Researcher: The target is a GH25 family lysozyme from Streptococcus.

Target sequence: MKKNDYFIDVSSYQSADLTAICQAAGTRKTIIKVSEGTGYLSPNRFTQAQTSEPIGYYHFARFGGNVSQAVAEANYFLANLPTKTPYLVCD

Starting binder: QPVPLLSDDPAALRALRARFAAAGAPPDAVLIVIDRHRGRVYIALPDGRLVSIPESEFGRYLRRLERDR

Computed backbone of the complex, before any changes:
């Protein structure tokens, strides 16, 4: 989990219910991991979205220089977003 | 062989944005690419501006964008 002045960055390493974490961090704003490559979805993404105020979602890229894989990963990420948010992050 | 890499290539960032739009991303979304190797964050704003900042500034910059929305 990364903390800064504005939001926290969460993935399956954090609990699905983010209430306590957000209270301790002093913010409910989150960027939540959704996906990695084309074969992994965070099991916590929906509950984390429901127990925080998501400003964005992130995808961990596995495509390297492969354009077809990058398209596939973008489609996979966008198809599995829990809510609409202003920030879409590729890591 | 060229990847849409966003570090020093504005055309690559525009291409990645176009692919996100084709996949259904909202047109008002802000696309953010984190380059941990270089310690930089690249941000494609909906109005077409491209921004590069140090990774350490990402949270502060995002806070400013939210305040101004």
């Amino acid at each position: 989990m990364k903390k800064n002045d504005y939001f926290i960055d969460v993935s399956s390493y954090q609990s699905a219910d983010l209430t306590a974490i957000c209270q301790a961090a002093g913010t409910r704003k989150t960027i939540i991991k959704v996906s990695e490559g084309t074969g992994y979805l965070s099991p916590n993404r929906f509950t984390q979205a429901q127990t925080s105020e998501p400003i964005g979602y992130y995808h961990f890229a596995r495509f390297g220089g492969n354009v077809s894989q990058a398209v596939a990963e973008a489609n996979y990420f966008l198809a599995n977003l829990p809510t609409k948010t202003p920030y879409l992050v590729c890591d | 062989q060229p990847v849409p890499l966003l570090s020093d290539d504005p055309a690559a960032l525009r291409a990645l944005r176009a692919r996100f739009a084709a996949a259904g991303a909202p047109p008002d979304a802000v696309l953010i690419v984190i380059d941990r190797h270089r310690g930089r964050v690249y941000i494609a704003l909906p109005d077409g501006r491209l921004v590069s900042i140090p990774e350490s500034e990402f949270g502060r910059y995002l806070r400013r964008l939210e305040r101004d929305r």

Modeller: Every structure and binding outcome here is predicted; none is measured.

Researcher: The first binder mutant is p.Arg19Glu/p.Val30Arg/p.Arg63Asp. What do those positions touch, and what happens?

Modeller: Arg19 in helix 1 rests on target Val71, and Arg63 in helix 2 on target Tyr6. Val30, in strand 1, forms backbone hydrogen bonds with target Pro86 and Leu88 and lies against Tyr87. The mutant is predicted to bind worse, with no reliable placement. Arginine may suit the paired strand poorly, but the three mutations cannot be separated.

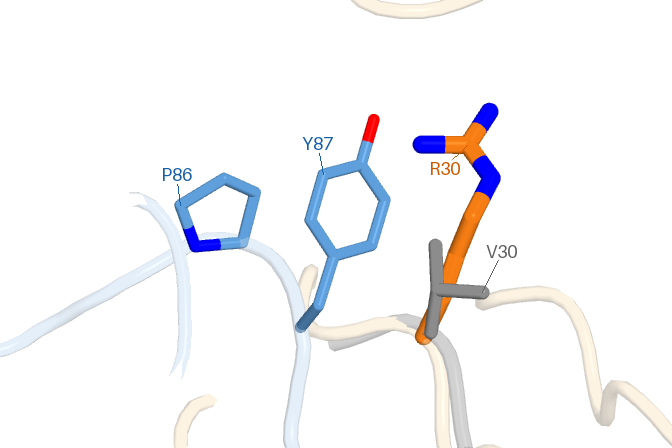
Binder p.Val30Arg beside target Pro86 and Tyr87, with the old side chain gray, the new one orange and target residues blue. Each close-up shows one of several predicted models, with close polar atoms joined by dashes; the discussion ignores those that don't recur across predictions.

Researcher: What about p.Arg63Phe alone, next to target Tyr6?

Modeller: Predicted affinity is about unchanged, so the starting design stays. Phe63 still touches Tyr6. Binder Glu66 gains a salt bridge to target Lys29, while binder Phe58 leaves target Phe7. An aromatic ring here seems to offer no net advantage.

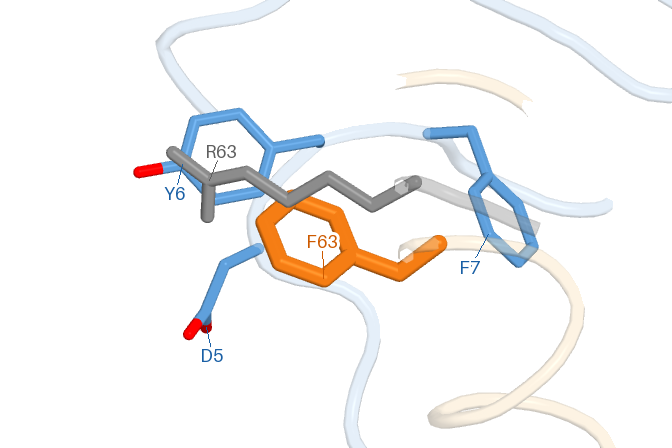
Binder p.Arg63Phe with target Asp5, Tyr6 and Phe7.

Researcher: And p.Pro26Tyr/p.Arg63Leu/p.Arg69Ala?

Modeller: Besides Arg63, this replaces two loop residues: Pro26, against target Lys84, and Arg69, against target Pro86. The predicted effect is strongly negative, and no dependable complex emerges. Losing proline's rigidity or the contact at the binder's tail could matter, though neither is isolated.

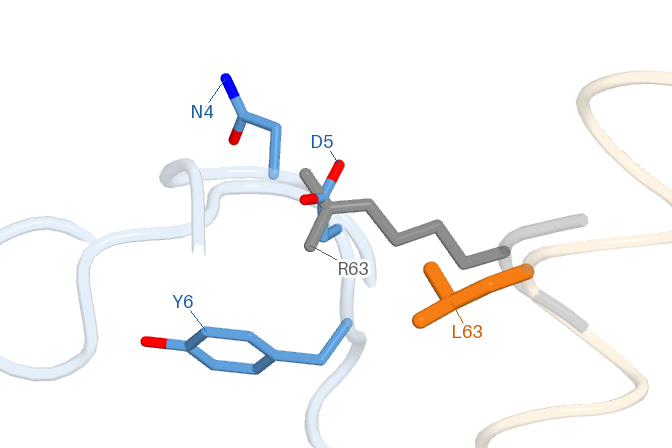
Binder p.Arg63Leu with target Asn4, Asp5 and Tyr6.

Researcher: How does p.Pro26Trp/p.Ile32His/p.Arg36Asp fare?

Modeller: Pro26 meets target Lys84. Ile32, in strand 1, lies against target Tyr87 and Val89 and pairs its backbone with Leu88 and Cys90. Loop residue Arg36 forms a salt bridge with target Asp91, near the like-charged Lys2. Predicted affinity falls sharply, leaving the binding geometry uncertain. A polar ring in a hydrophobic spot and an acid facing Asp91 are both plausible causes.

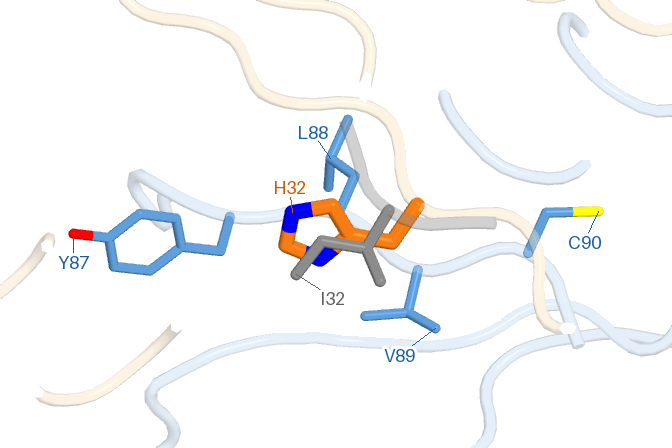
Binder p.Ile32His with target Tyr87, Leu88, Val89 and Cys90.

Researcher: What does p.Leu62Tyr do?

Modeller: Leu62, in helix 2, nestles against target Phe7 and Tyr87. Tyrosine is predicted to impair binding severely, and the binder has no convincing position. The space by those two rings is probably too tight for a larger side chain with a hydroxyl.

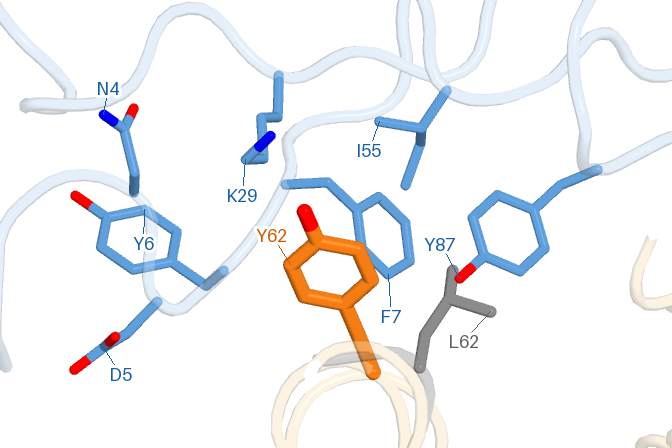
Binder p.Leu62Tyr among target residues including Tyr6, Phe7, Ile55 and Tyr87.

Researcher: Suppose the only mutation is p.Ile32Glu, at the contact with target Tyr87 and Val89.

Modeller: The modelled interaction gets much weaker, with no trustworthy arrangement. Glutamate can make the same backbone hydrogen bonds in principle, so the likely costs are burying a charge and losing isoleucine's preference for strands.

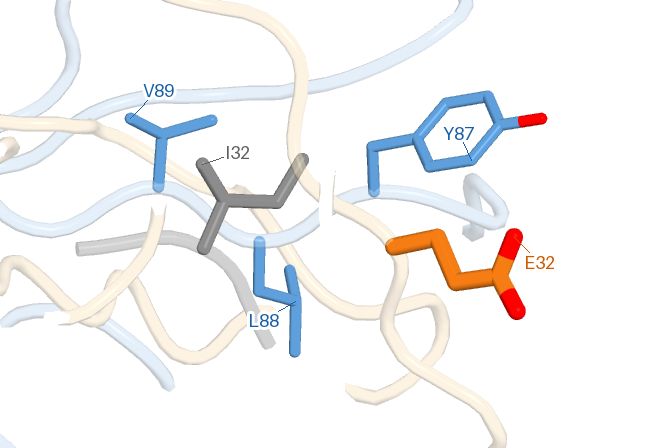
Binder p.Ile32Glu, overlaid on the earlier pose, with target Tyr87, Leu88 and Val89.

Researcher: What about p.Gln1Met, at the binder's N-terminus?

Modeller: Gln1 has no lasting contact with the target. The predicted effect is negative. Met1 finds no steady partner either, but the binder shifts and its Pro26 loses target Lys84. The contacts don't explain why it moves.

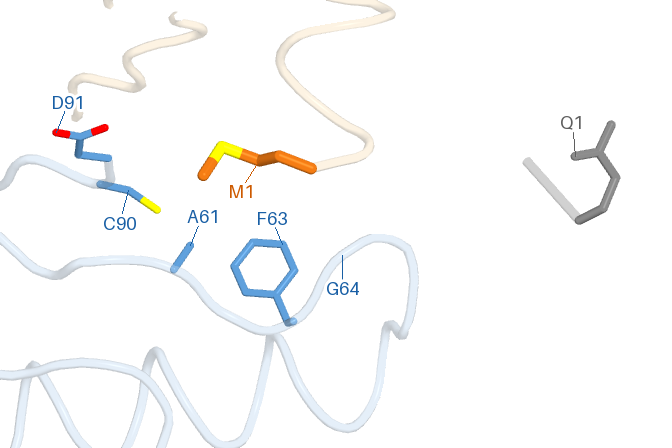
Binder p.Gln1Met, with the old binder overlaid on the new pose, and target residues including Phe63, Cys90 and Asp91.

Researcher: How about p.Leu62Ile, where leucine meets target Phe7 and Tyr87?

Modeller: Predicted affinity rises, making this the best design so far. Ile62 touches the same two rings. It keeps leucine's size and hydrophobicity but branches nearer the backbone, which may fit more snugly in a space that seems unable to take tyrosine.

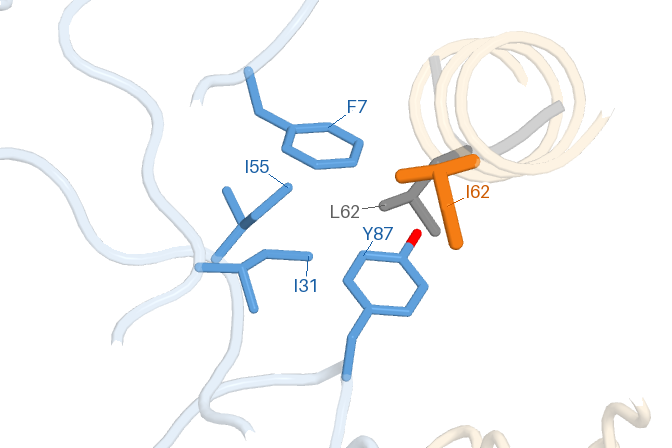
Binder p.Leu62Ile with target Phe7, Ile31, Ile55 and Tyr87.

Researcher: With Ile62 carried forward, what does p.Leu31Lys do?

Modeller: Binder Leu31, in strand 1, leans on target Leu88. This mutant is predicted to bind far worse and cannot be placed reliably. Lysine probably brings an uncompensated charge into hydrophobic packing beside the paired strands.

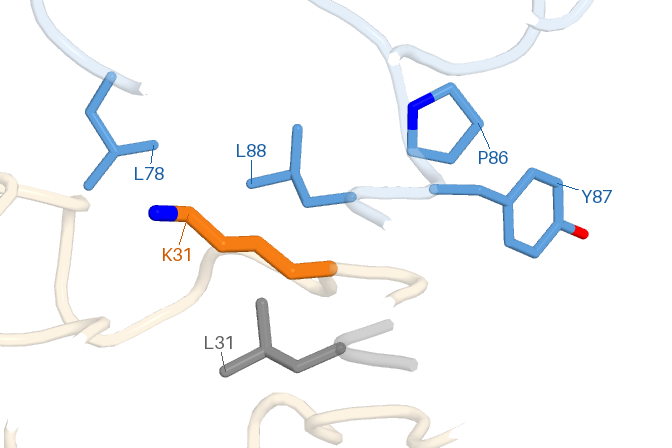
Binder p.Leu31Lys, overlaid on the earlier pose, with target Leu78, Pro86, Tyr87 and Leu88.

Researcher: And p.Leu16Gln/p.Ala25Lys/p.Val30Met?

Modeller: Leu16 in helix 1 has no regular target partner, loop residue Ala25 touches target Leu78, and Val30 pairs with the target strand beside Tyr87. Predicted affinity falls. Gln16 grazes target Phe63, and Lys25 and Met30 keep the old contacts, but binder Arg63 loses a salt bridge it makes to target Asp5 in the best design so far. With so much preserved, the cause is unclear.

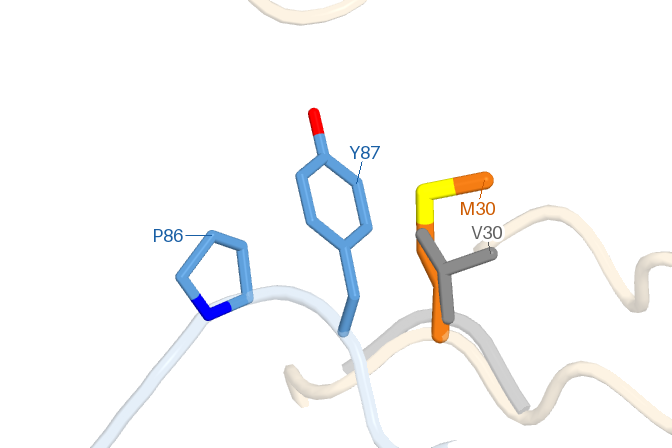
Binder p.Val30Met with target Pro86 and Tyr87.

Researcher: What happens with p.Glu66Lys?

Modeller: Glu66, in helix 2, lies against target Tyr6 and Tyr87 and hydrogen-bonds to both. The mutation is predicted to impair binding greatly, leaving no credible complex. A carboxylate can accept hydrogen bonds from tyrosine hydroxyls, whereas lysine's charged amine cannot, which may account for the loss.

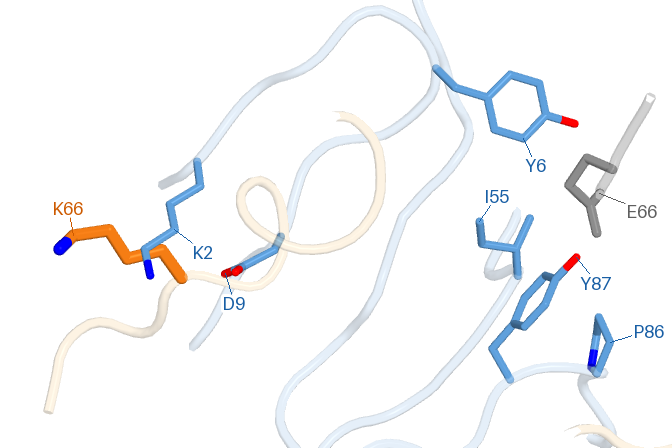
Binder p.Glu66Lys, overlaid on the earlier pose, with target residues including Tyr6 and Tyr87.

Researcher: What about p.Leu31Val, at the contact with target Leu88?

Modeller: The modelled interaction gets stronger, and Val31 joins Ile62 in the best design so far. Valine only brushes Leu88, so extra contact is an unlikely explanation. It stays nonpolar, unlike lysine, and its preference for strands may steady the segment that pairs with the target.

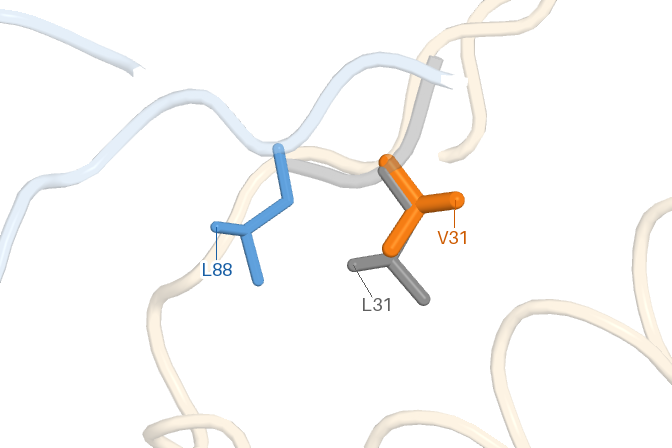
Binder p.Leu31Val with target Leu88.

Researcher: On that background, how does p.Gly59Pro fare?

Modeller: Gly59, in helix 2, makes only glancing contact with target Asn4 and Phe7. The mutant is predicted to bind worse. Pro59 settles against Phe7, but binder Phe58 loses that ring and binder Arg63 loses its salt bridge to target Asp5. Proline may adjust the helix at its neighbours' expense in this sequence.

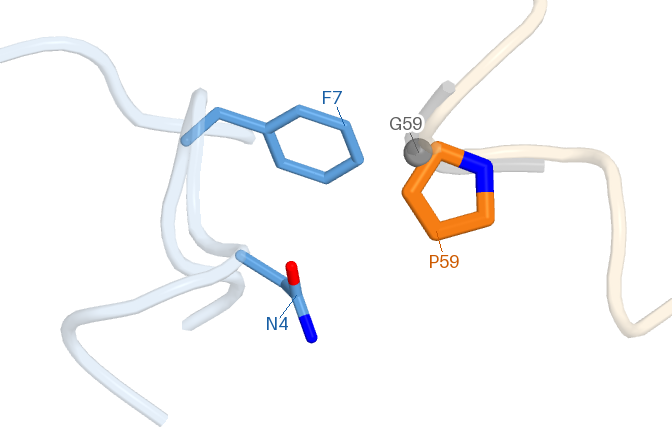
Binder p.Gly59Pro with target Asn4 and Phe7.

Researcher: And p.Arg19Gln/p.Gly59Pro/p.Arg63Glu?

Modeller: Arg19 rests on target Val71, Gly59 skims target Asn4 and Phe7, and Arg63 touches target Tyr6 and bridges to Asp5. The predicted effect is positive, so all three are carried forward. Gln19 lightly touches target Val67, Ala70, Val71 and Ala74, Pro59 meets target Phe7, and Glu63 keeps target Tyr6. Binder Ala25 and Pro26 lose target Leu78 and Lys84. Since proline alone is unfavorable, one or both arginine replacements presumably make the difference, perhaps by helping to accommodate it.

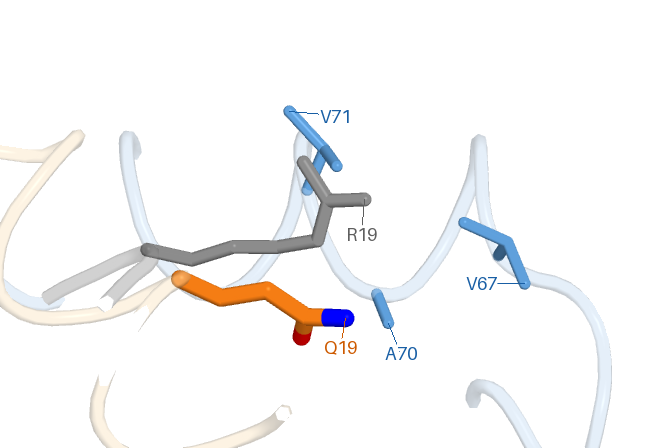
Binder p.Arg19Gln with target Val67, Ala70 and Val71.

Researcher: What does p.Leu50Ala do?

Modeller: Leu50 sits in strand 3 without a persistent target contact. The modelled interaction gets weaker. Ala50 has no target partner either, although binder Ala25 regains target Leu78. The interface doesn't explain the result; the smaller side chain may loosen the binder's own packing.

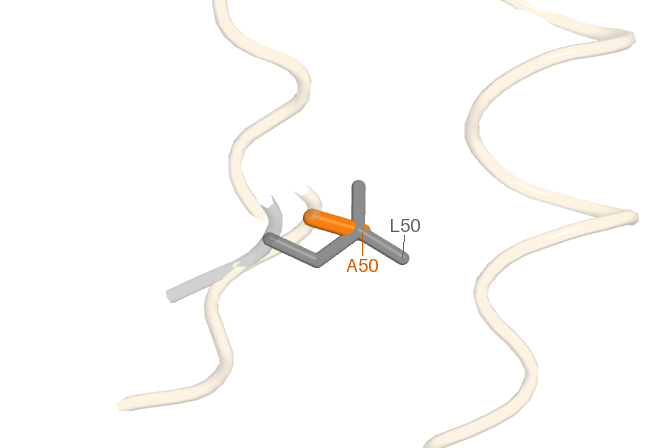
Binder p.Leu50Ala, with no target residue near enough to draw.

Researcher: And p.Leu45Arg?

Modeller: Leu45, in strand 2, also makes no sustained contact with the target. Predicted affinity drops steeply, and the binder's placement becomes uncertain. A long, charged side chain might disrupt the fold that supports the binding strand.

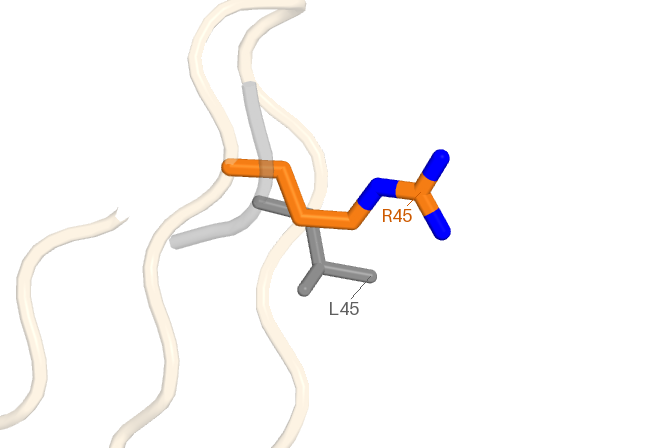
Binder p.Leu45Arg, overlaid on the earlier pose, with no target residue near enough to draw.

Researcher: How does p.Ala21Leu/p.Glu55Leu/p.Phe58Leu fare?

Modeller: Ala21 in helix 1 and Glu55 in helix 2 lack steady target partners in the best design so far, while Phe58 touches target Phe7. The mutant is predicted to bind better, and all three mutations are kept. None of the new leucines holds a target contact, and binder Ala29 loses target Leu88, so the contacts don't account for the gain. Leucine may stabilize the helices or their packing, but no single mutation can be credited.

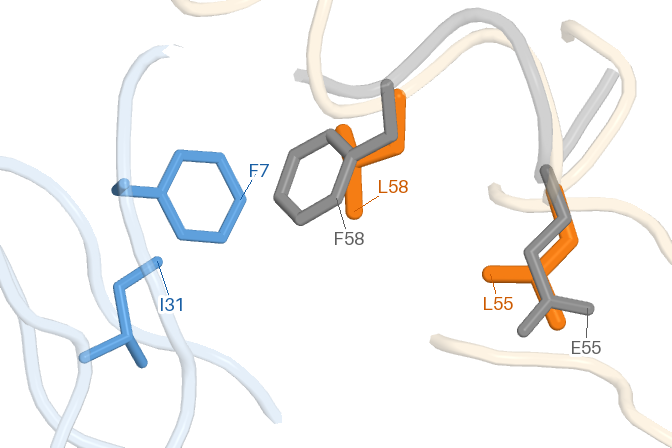
Binder p.Glu55Leu/p.Phe58Leu with target Phe7 and Ile31.

Researcher: Which design is best overall?

Modeller: That one, which is predicted to bind far better than the start and has a confidently modelled interface. It carries p.Arg19Gln/p.Ala21Leu/p.Leu31Val/p.Glu55Leu/p.Phe58Leu/p.Gly59Pro/p.Leu62Ile/p.Arg63Glu.

Final binder: QPVPLLSDDPAALRALRAQFLAAGAPPDAVVIVIDRHRGRVYIALPDGRLVSIPLSELPRYIERLERDR

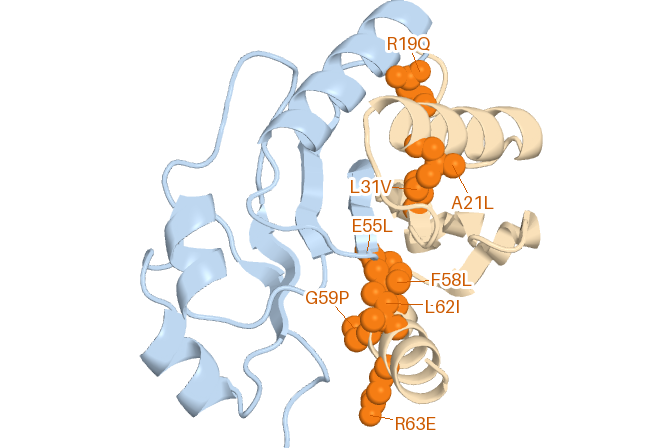
The whole final complex, with the target pale blue, the binder pale orange and side chains that differ from the start as orange spheres.

Researcher: What does this target want from a binder?

Modeller: The predictions favor a nonpolar, beta-branched strand: binder Val30, Ile32 and Ile34 pair with the backbone of target Pro86, Leu88 and Cys90 and cover Tyr87 and Val89, with valine preferred at binder position 31. In helix 2 they favor isoleucine at 62, against target Tyr6, Phe7 and Tyr87, and glutamate at 66 to hydrogen-bond with target Tyr87.

Binder Phe20 covers target Ala74, Phe77, Leu78 and Leu88, and binder Arg36 keeps its salt bridge with target Asp91, though neither is varied alone. Binder Gln19, Pro59 and Glu63 are favored only as a group, as are the three new leucines.

The predictions argue against lysine at binder positions 31 and 66, glutamate at 32 and tyrosine at 62. They also favor keeping binder Leu45 and Leu50, probably because the interface depends on the fold behind it.